The target was an acyl carrier protein from Actinomycetes, a small helical protein of the kind that ferries growing acyl chains between enzymes.

Target sequence: MATFTQADLVGYIRQAAGEDEGFDLDGDIADITFADMGYDSVAMVEVTLLVERELGIGLPDDDKASKNSTPKQFVELVNELLPASI

The starting design, a 94-residue minibinder: SDPYVALKAAVKNGDKAAKKAALAEIEDELKRVEKEALKIVKDEKDREEIVTAVSKAIDEIKADNIDTPEEEMEFLEPLRIAVLLAIALVKASQ

Here is the predicted structure of the unmutated complex.
Amino acid sequence: MATFTQADLVGYIRQAAGEDEGFDLDGDIADITFADMGYDSVAMVEVTLLVERELGIGLPDDDKASKNSTPKQFVELVNELLPASI
Amino acid sequence: SDPYVALKAAVKNGDKAAKKAALAEIEDELKRVEKEALKIVKDEKDREEIVTAVSKAIDEIKADNIDTPEEEMEFLEPLRIAVLLAIALVKASQ
């Protein structure tokens, strides 16, 4: 139903921006920033637009949904915004 | 400060002045990427590909048909193509 996971995020990253060469999105990435994984601002805008469209939510346009956030932070943010996810 | 994030916010808020400012910064970045790539890439066909890809992205900026999130997603594709192509051809030339 409304629970969003890191695996869901990885799926959207692959769909929108692709997997960076040599980096393992299936690894222990929860505390690595998207910038440190090699994703730039364009990639993160693409990911956030895709997530917003598919989930029907509005992500904030700040550091919490940017290349300077981590998968853990992004997942937490999405779950805060999803309706009736409890 | 990040023009891509600023563009997203401007489109979302319908702020045409902020959108124009963000697009101007993105155009300047594309011209910078093109200039730096052409210093390294010497094959004429490869240089034409870079110029064409950058020109297409700039045309999308000037057309300014970026009023919805869906239109922004469509705009980002030619932008990404131009940047990635320039990077790939620089690497192939080294």

The site on the target centred on a helix bearing Ser41, Val42, Val45, Glu46, Leu49 and Glu52, with Ala17 on another helix and loop residues including Glu21, Asp40, Leu59, Asp61 and Asp62. All structures and outcomes here were model predictions, and none was tested experimentally.

The first variant made K8Y/M73R/L76Y in helices 1 and 4 of the starting design, which had no reliable placement on the target and so no contacts to assign. Computed against that design, the outcome was negative for binding. The variant could not be placed reliably either, leaving the loss unexplained.

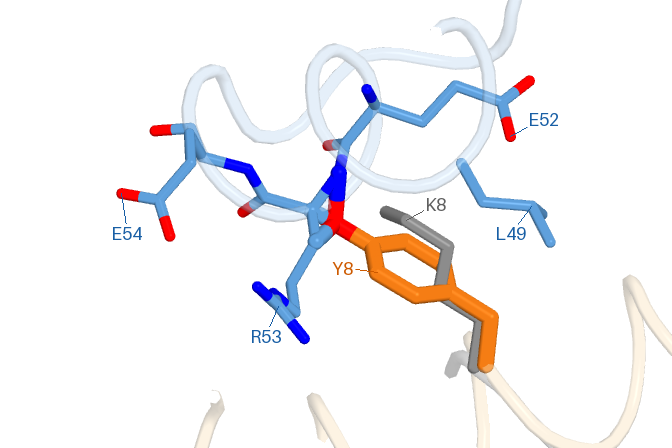
K8Y near target Leu49, Glu52, Arg53 and Glu54, with the old binder laid onto the new pose, the old side chain gray, the new one orange and target residues blue. In every panel, a dashed line is a polar contact in that particular model; a bond that most other predictions lack is treated as absent in the text.

Y4R exchanged an aromatic ring in helix 1 of the starting design for a positive charge. If tested, it would be expected to come out behind. Neither binder had a trustworthy pose to interpret, and the start remained the running best.

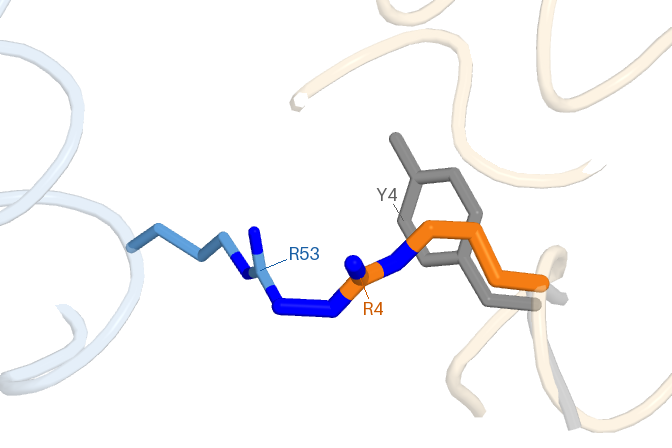
Y4R near target Arg53, with the old binder superimposed on the new pose.

L79V shortened a hydrophobic side chain in helix 4 whose contacts were likewise unknown. The prediction was tighter binding, and this became the running best. The binder now adopted a defined pose, although its Val79 only grazed target Val42. The smaller residue may have helped by letting its neighbours settle against the target helix.

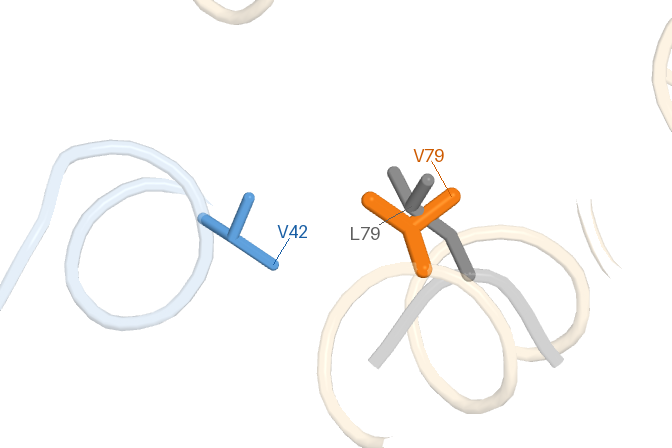
L79V beside target Val42.

Y4F/L76P/V83M replaced binder Tyr4, which lay against target Ser41 and Val42; Leu76, which covered target Val42, Val45 and Glu46; and Val83, which had no lasting partner. The computed outcome was strongly negative for binding, and the pose became uncertain. Proline was the natural suspect, since it disrupts a helix's backbone hydrogen bonds, but its effect was not isolated.

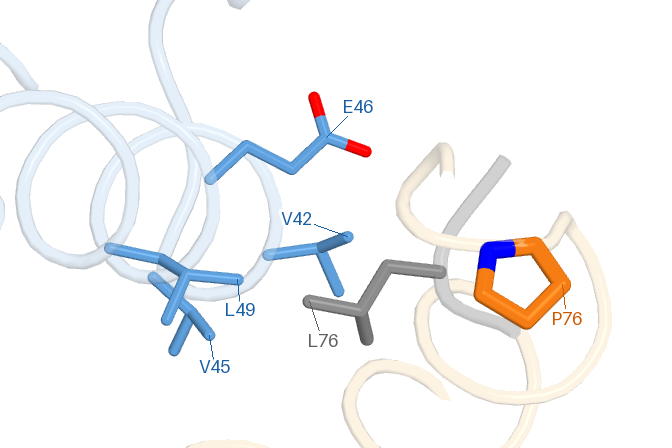
L76P with target Val42, Val45, Glu46 and Leu49.

D2S changed a loop aspartate near the binder's N-terminus that hydrogen-bonded to target Ser41. The variant was predicted to fall far behind the running best and had no dependable pose. Serine can also hydrogen-bond, but it is shorter and neutral, so the carboxylate's reach or charge probably mattered.

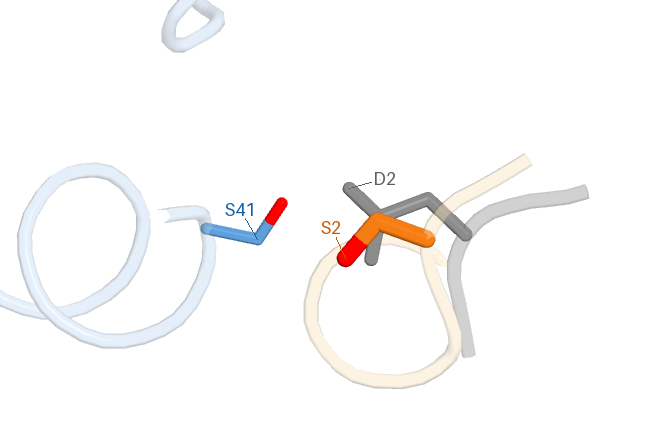
D2S near target Ser41, with the variant laid onto the earlier design's pose.

A6K/E72D/L76V altered binder Ala6, which made no persistent contact, and shortened two helix 4 residues: Glu72, resting on target Leu49, and Leu76, over target Val42, Val45 and Glu46. Much looser binding was predicted, with no settled placement. Trimming both side chains may have left the target's hydrophobic patch poorly covered, though the added lysine could also have contributed.

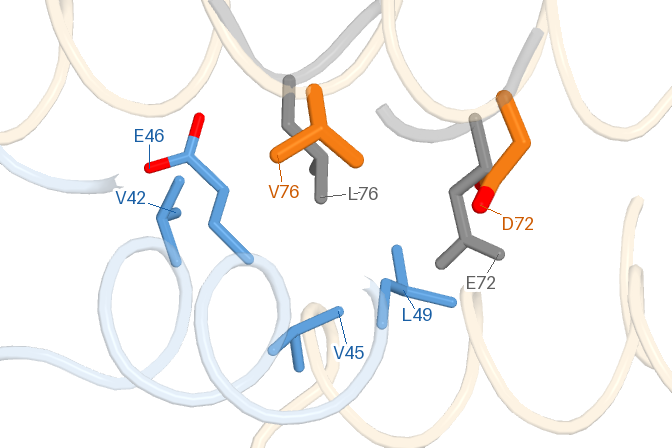
L76V and E72D with target Val42, Val45, Glu46 and Leu49, the variant superimposed on the earlier design's pose.

V83R put a long, basic side chain in helix 4, where valine had not steadily touched the target. Computed against the running best, it was positive for binding and was carried forward. Binder Arg83 formed a salt bridge with target Asp40 and leaned on Val42. Arginine seemed to suit this boundary, offering an aliphatic stem to the valine and a charged tip to the acid.

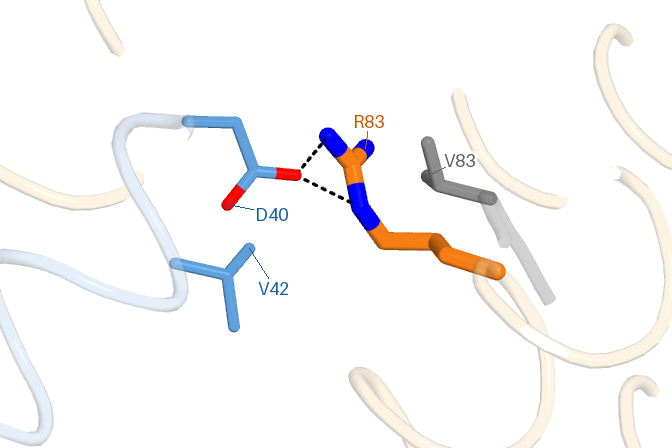
V83R with target Asp40 and Val42.

E72I swapped the binder glutamate lying on target Leu49 for a branched hydrocarbon. In a test, it would be expected to finish about level with the running best, and it was not kept. Ile72 met the same leucine, which suggested that glutamate had contributed mainly through its methylene groups and that its charge was dispensable.

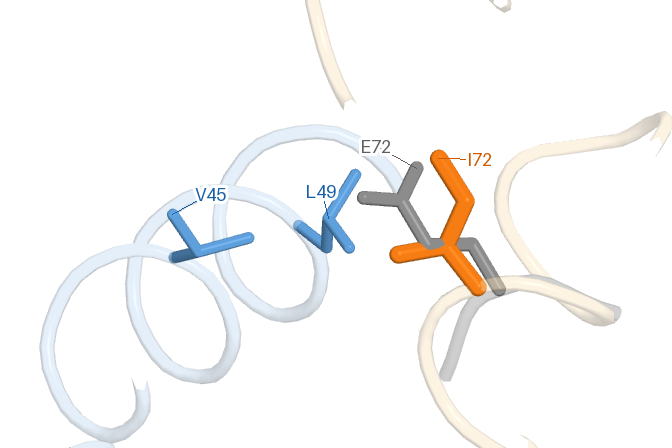
E72I with target Val45 and Leu49.

V5I added one carbon to a helix 1 valine that just brushed target Val45. The model anticipated tighter binding, and the mutation joined L79V and V83R in the running best. Binder Ile5 rested against target Asp61, its extra length probably giving a closer fit to that loop.

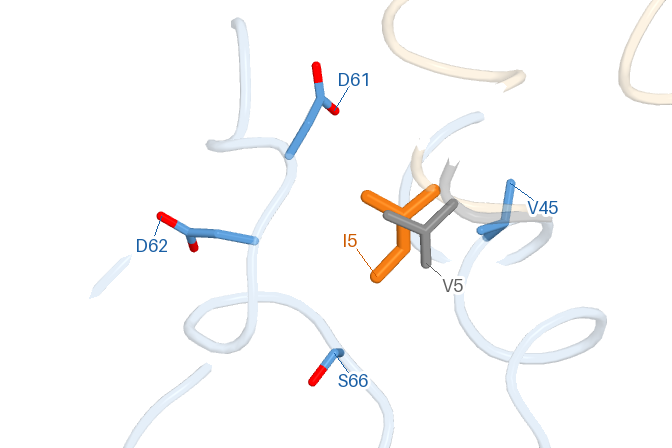
V5I among target Val45, Asp61, Asp62 and Ser66.

E72S placed a small polar residue where binder Glu72 met target Leu49. The computed effect on binding was sharply negative, and the binder no longer had a clear pose. Since isoleucine had been tolerated, the likelier cause was lost bulk against the leucine rather than lost charge.

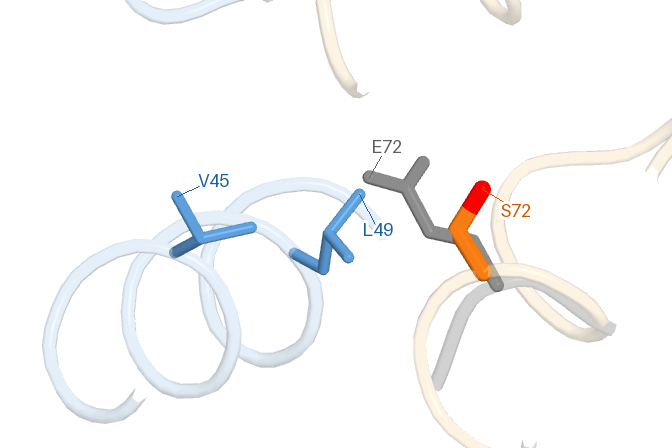
E72S with target Val45 and Leu49.

K12E reversed the charge of a helix 1 lysine that formed a salt bridge with target Asp61 and a hydrogen bond to the backbone of Leu59. It was predicted to trail the running best by a wide margin, with no reliable pose. Glutamate could not donate that hydrogen bond and would presumably be repelled by the aspartate.

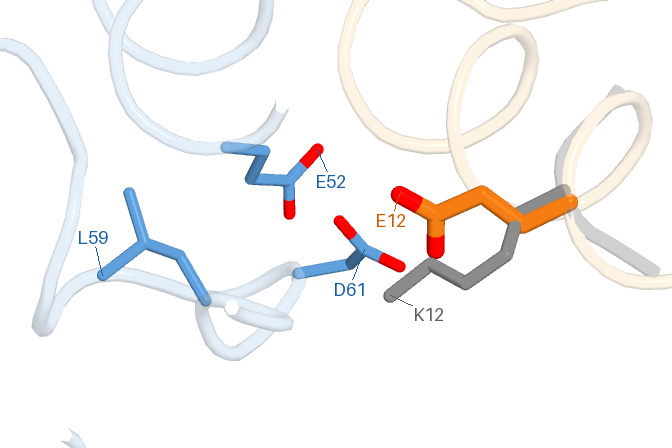
K12E near target Glu52, Leu59 and Asp61, with the variant laid onto the earlier design's pose.

R80W replaced a helix 4 arginine that lay along target Glu46 and paired with its charge. The expectation was far weaker binding. Binder Trp80 found contacts with target Ala17, Val42 and Ala43, but the salt bridge was gone. The new hydrophobic packing apparently could not make up for it.

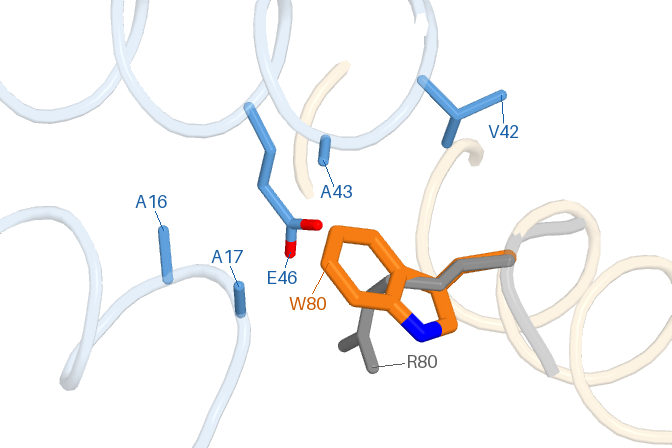
R80W with target Ala16, Ala17, Val42, Ala43 and Glu46.

K12T/E72V/L76F changed the binder lysine that held target Leu59 and Asp61, the glutamate on Leu49, and the leucine over Val42, Val45 and Glu46. Against the running best, the computed result was heavily negative. Binder Val72 and Phe76 kept their predecessors' partners, whereas Thr12 had none. That pointed to the missing lysine, in keeping with K12E, though a poorer fit at the other positions remained possible.

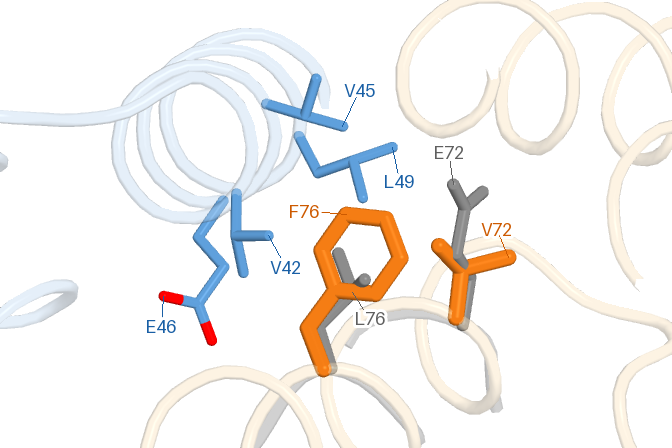
L76F and E72V with target Val42, Val45, Glu46 and Leu49.

K31N removed a charge from binder helix 2, at a position without a regular target partner. It was predicted to come out roughly level, so the running best stood. Asn31 did not engage the target either, which probably explained the indifference.

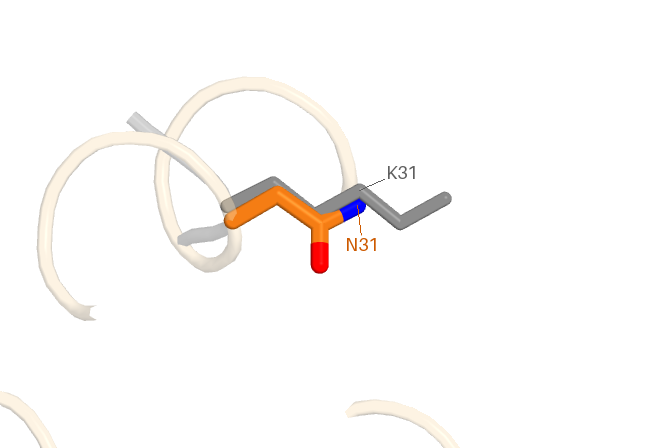
K31N in the binder, with no target residue near enough to draw.

E72L/L84R/I87R put leucine in place of the binder glutamate on target Leu49, and arginines in place of two helix 4 residues that lacked stable target contacts. Tighter binding was predicted, and all three entered the running best. Binder Leu72 stayed on target Leu49, Arg84 hydrogen-bonded to the backbone of target Ala17, and Arg87 skimmed target Asp40. Elsewhere, binder Ile5 reached target Asp62, Lys12 gained a salt bridge with target Glu52, and Met73 met target Glu46. A more positive binder plausibly suited this acidic surface, but no single mutation could take the credit.

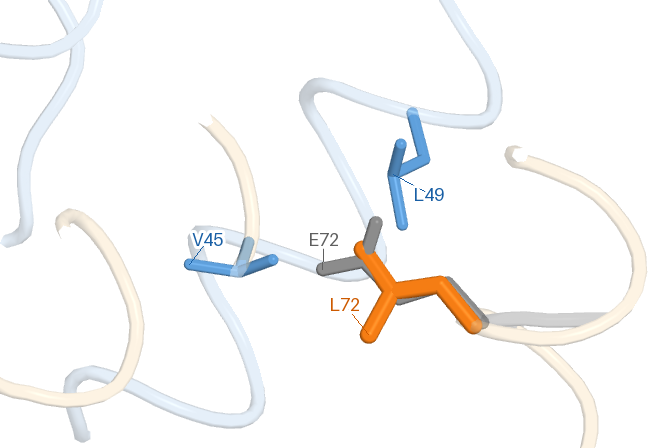
E72L with target Val45 and Leu49.

R83W substituted an indole for the binder arginine that paired with target Asp40 and leaned on Val42. The computed outcome was negative for binding. Trp83 made only glancing contact with both, and a new salt bridge from binder Arg84 to target Asp20 apparently did not compensate. As with valine at this position, the charge pairing was missing.

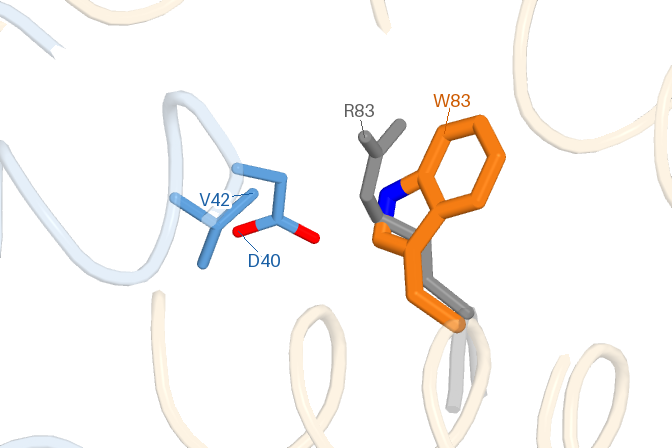
R83W with target Asp40 and Val42.

I5V restored the original valine where binder Ile5 now lay against target Asp61 and Asp62. If tested, it would be expected to land behind the running best, so isoleucine stayed. Val5 still met target Asp61 but not Asp62, and binder Met73 lost its contact with target Glu46. The extra carbon again seemed to improve the fit, perhaps also by influencing how helix 4 sat.

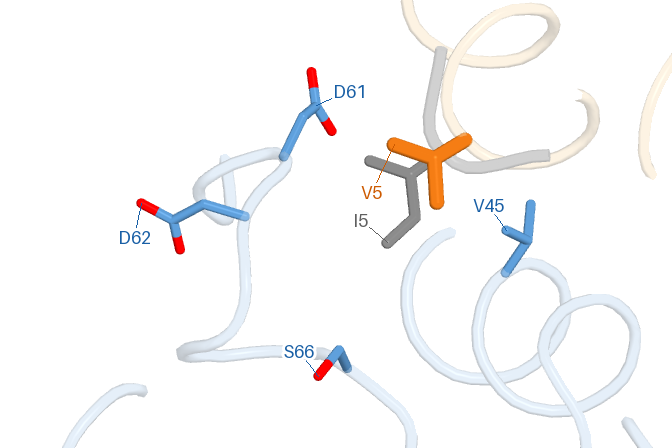
I5V among target Val45, Asp61, Asp62 and Ser66.

The best design overall carried V5I/E72L/L79V/V83R/L84R/I87R. It was predicted to bind far better than the start, through a confidently modelled interface.

Its sequence: SDPYIALKAAVKNGDKAAKKAALAEIEDELKRVEKEALKIVKDEKDREEIVTAVSKAIDEIKADNIDTPEELMEFLEPVRIARRLARALVKASQ

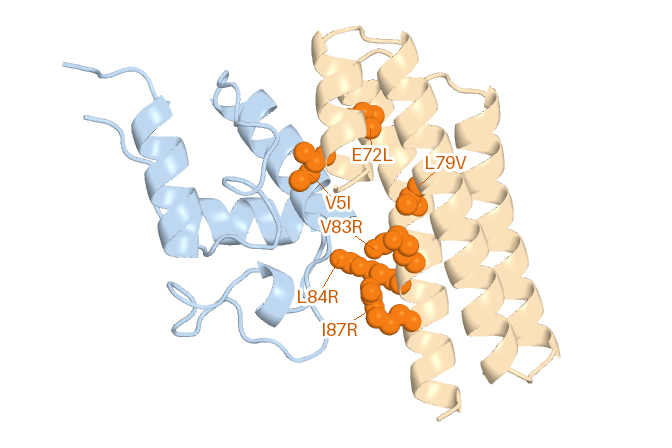
The whole final complex, with the target pale blue, the binder pale orange and side chains that differ from the start as orange spheres.

The predictions favored a binder that covered the target's Val42, Val45 and Leu49 with nonpolar surface and met the surrounding acids with long, basic side chains. On binder helix 4, that meant Leu76 and Met73, a residue with enough bulk at 72, and the smaller valine at 79. Arg80 and Arg83 paired with target Glu46 and Asp40, while Arg84 reached the target backbone and Lys91 paired with target Glu21. Near the binder's N-terminus, the predictions favored Asp2 for target Ser41, Ile5 against the Asp61 loop, and Lys12 for target Glu52, Leu59 and Asp61. Binder Tyr4 and Ala9 added packing, and Lys8 supplied both packing and salt bridges, although their individual roles were less well established. The changes to avoid were serine at 2 or 72, an acid at 12, and tryptophan in place of arginine at 80 or 83. Every variant that replaced Leu76 was also predicted to bind worse, though each carried other mutations as well.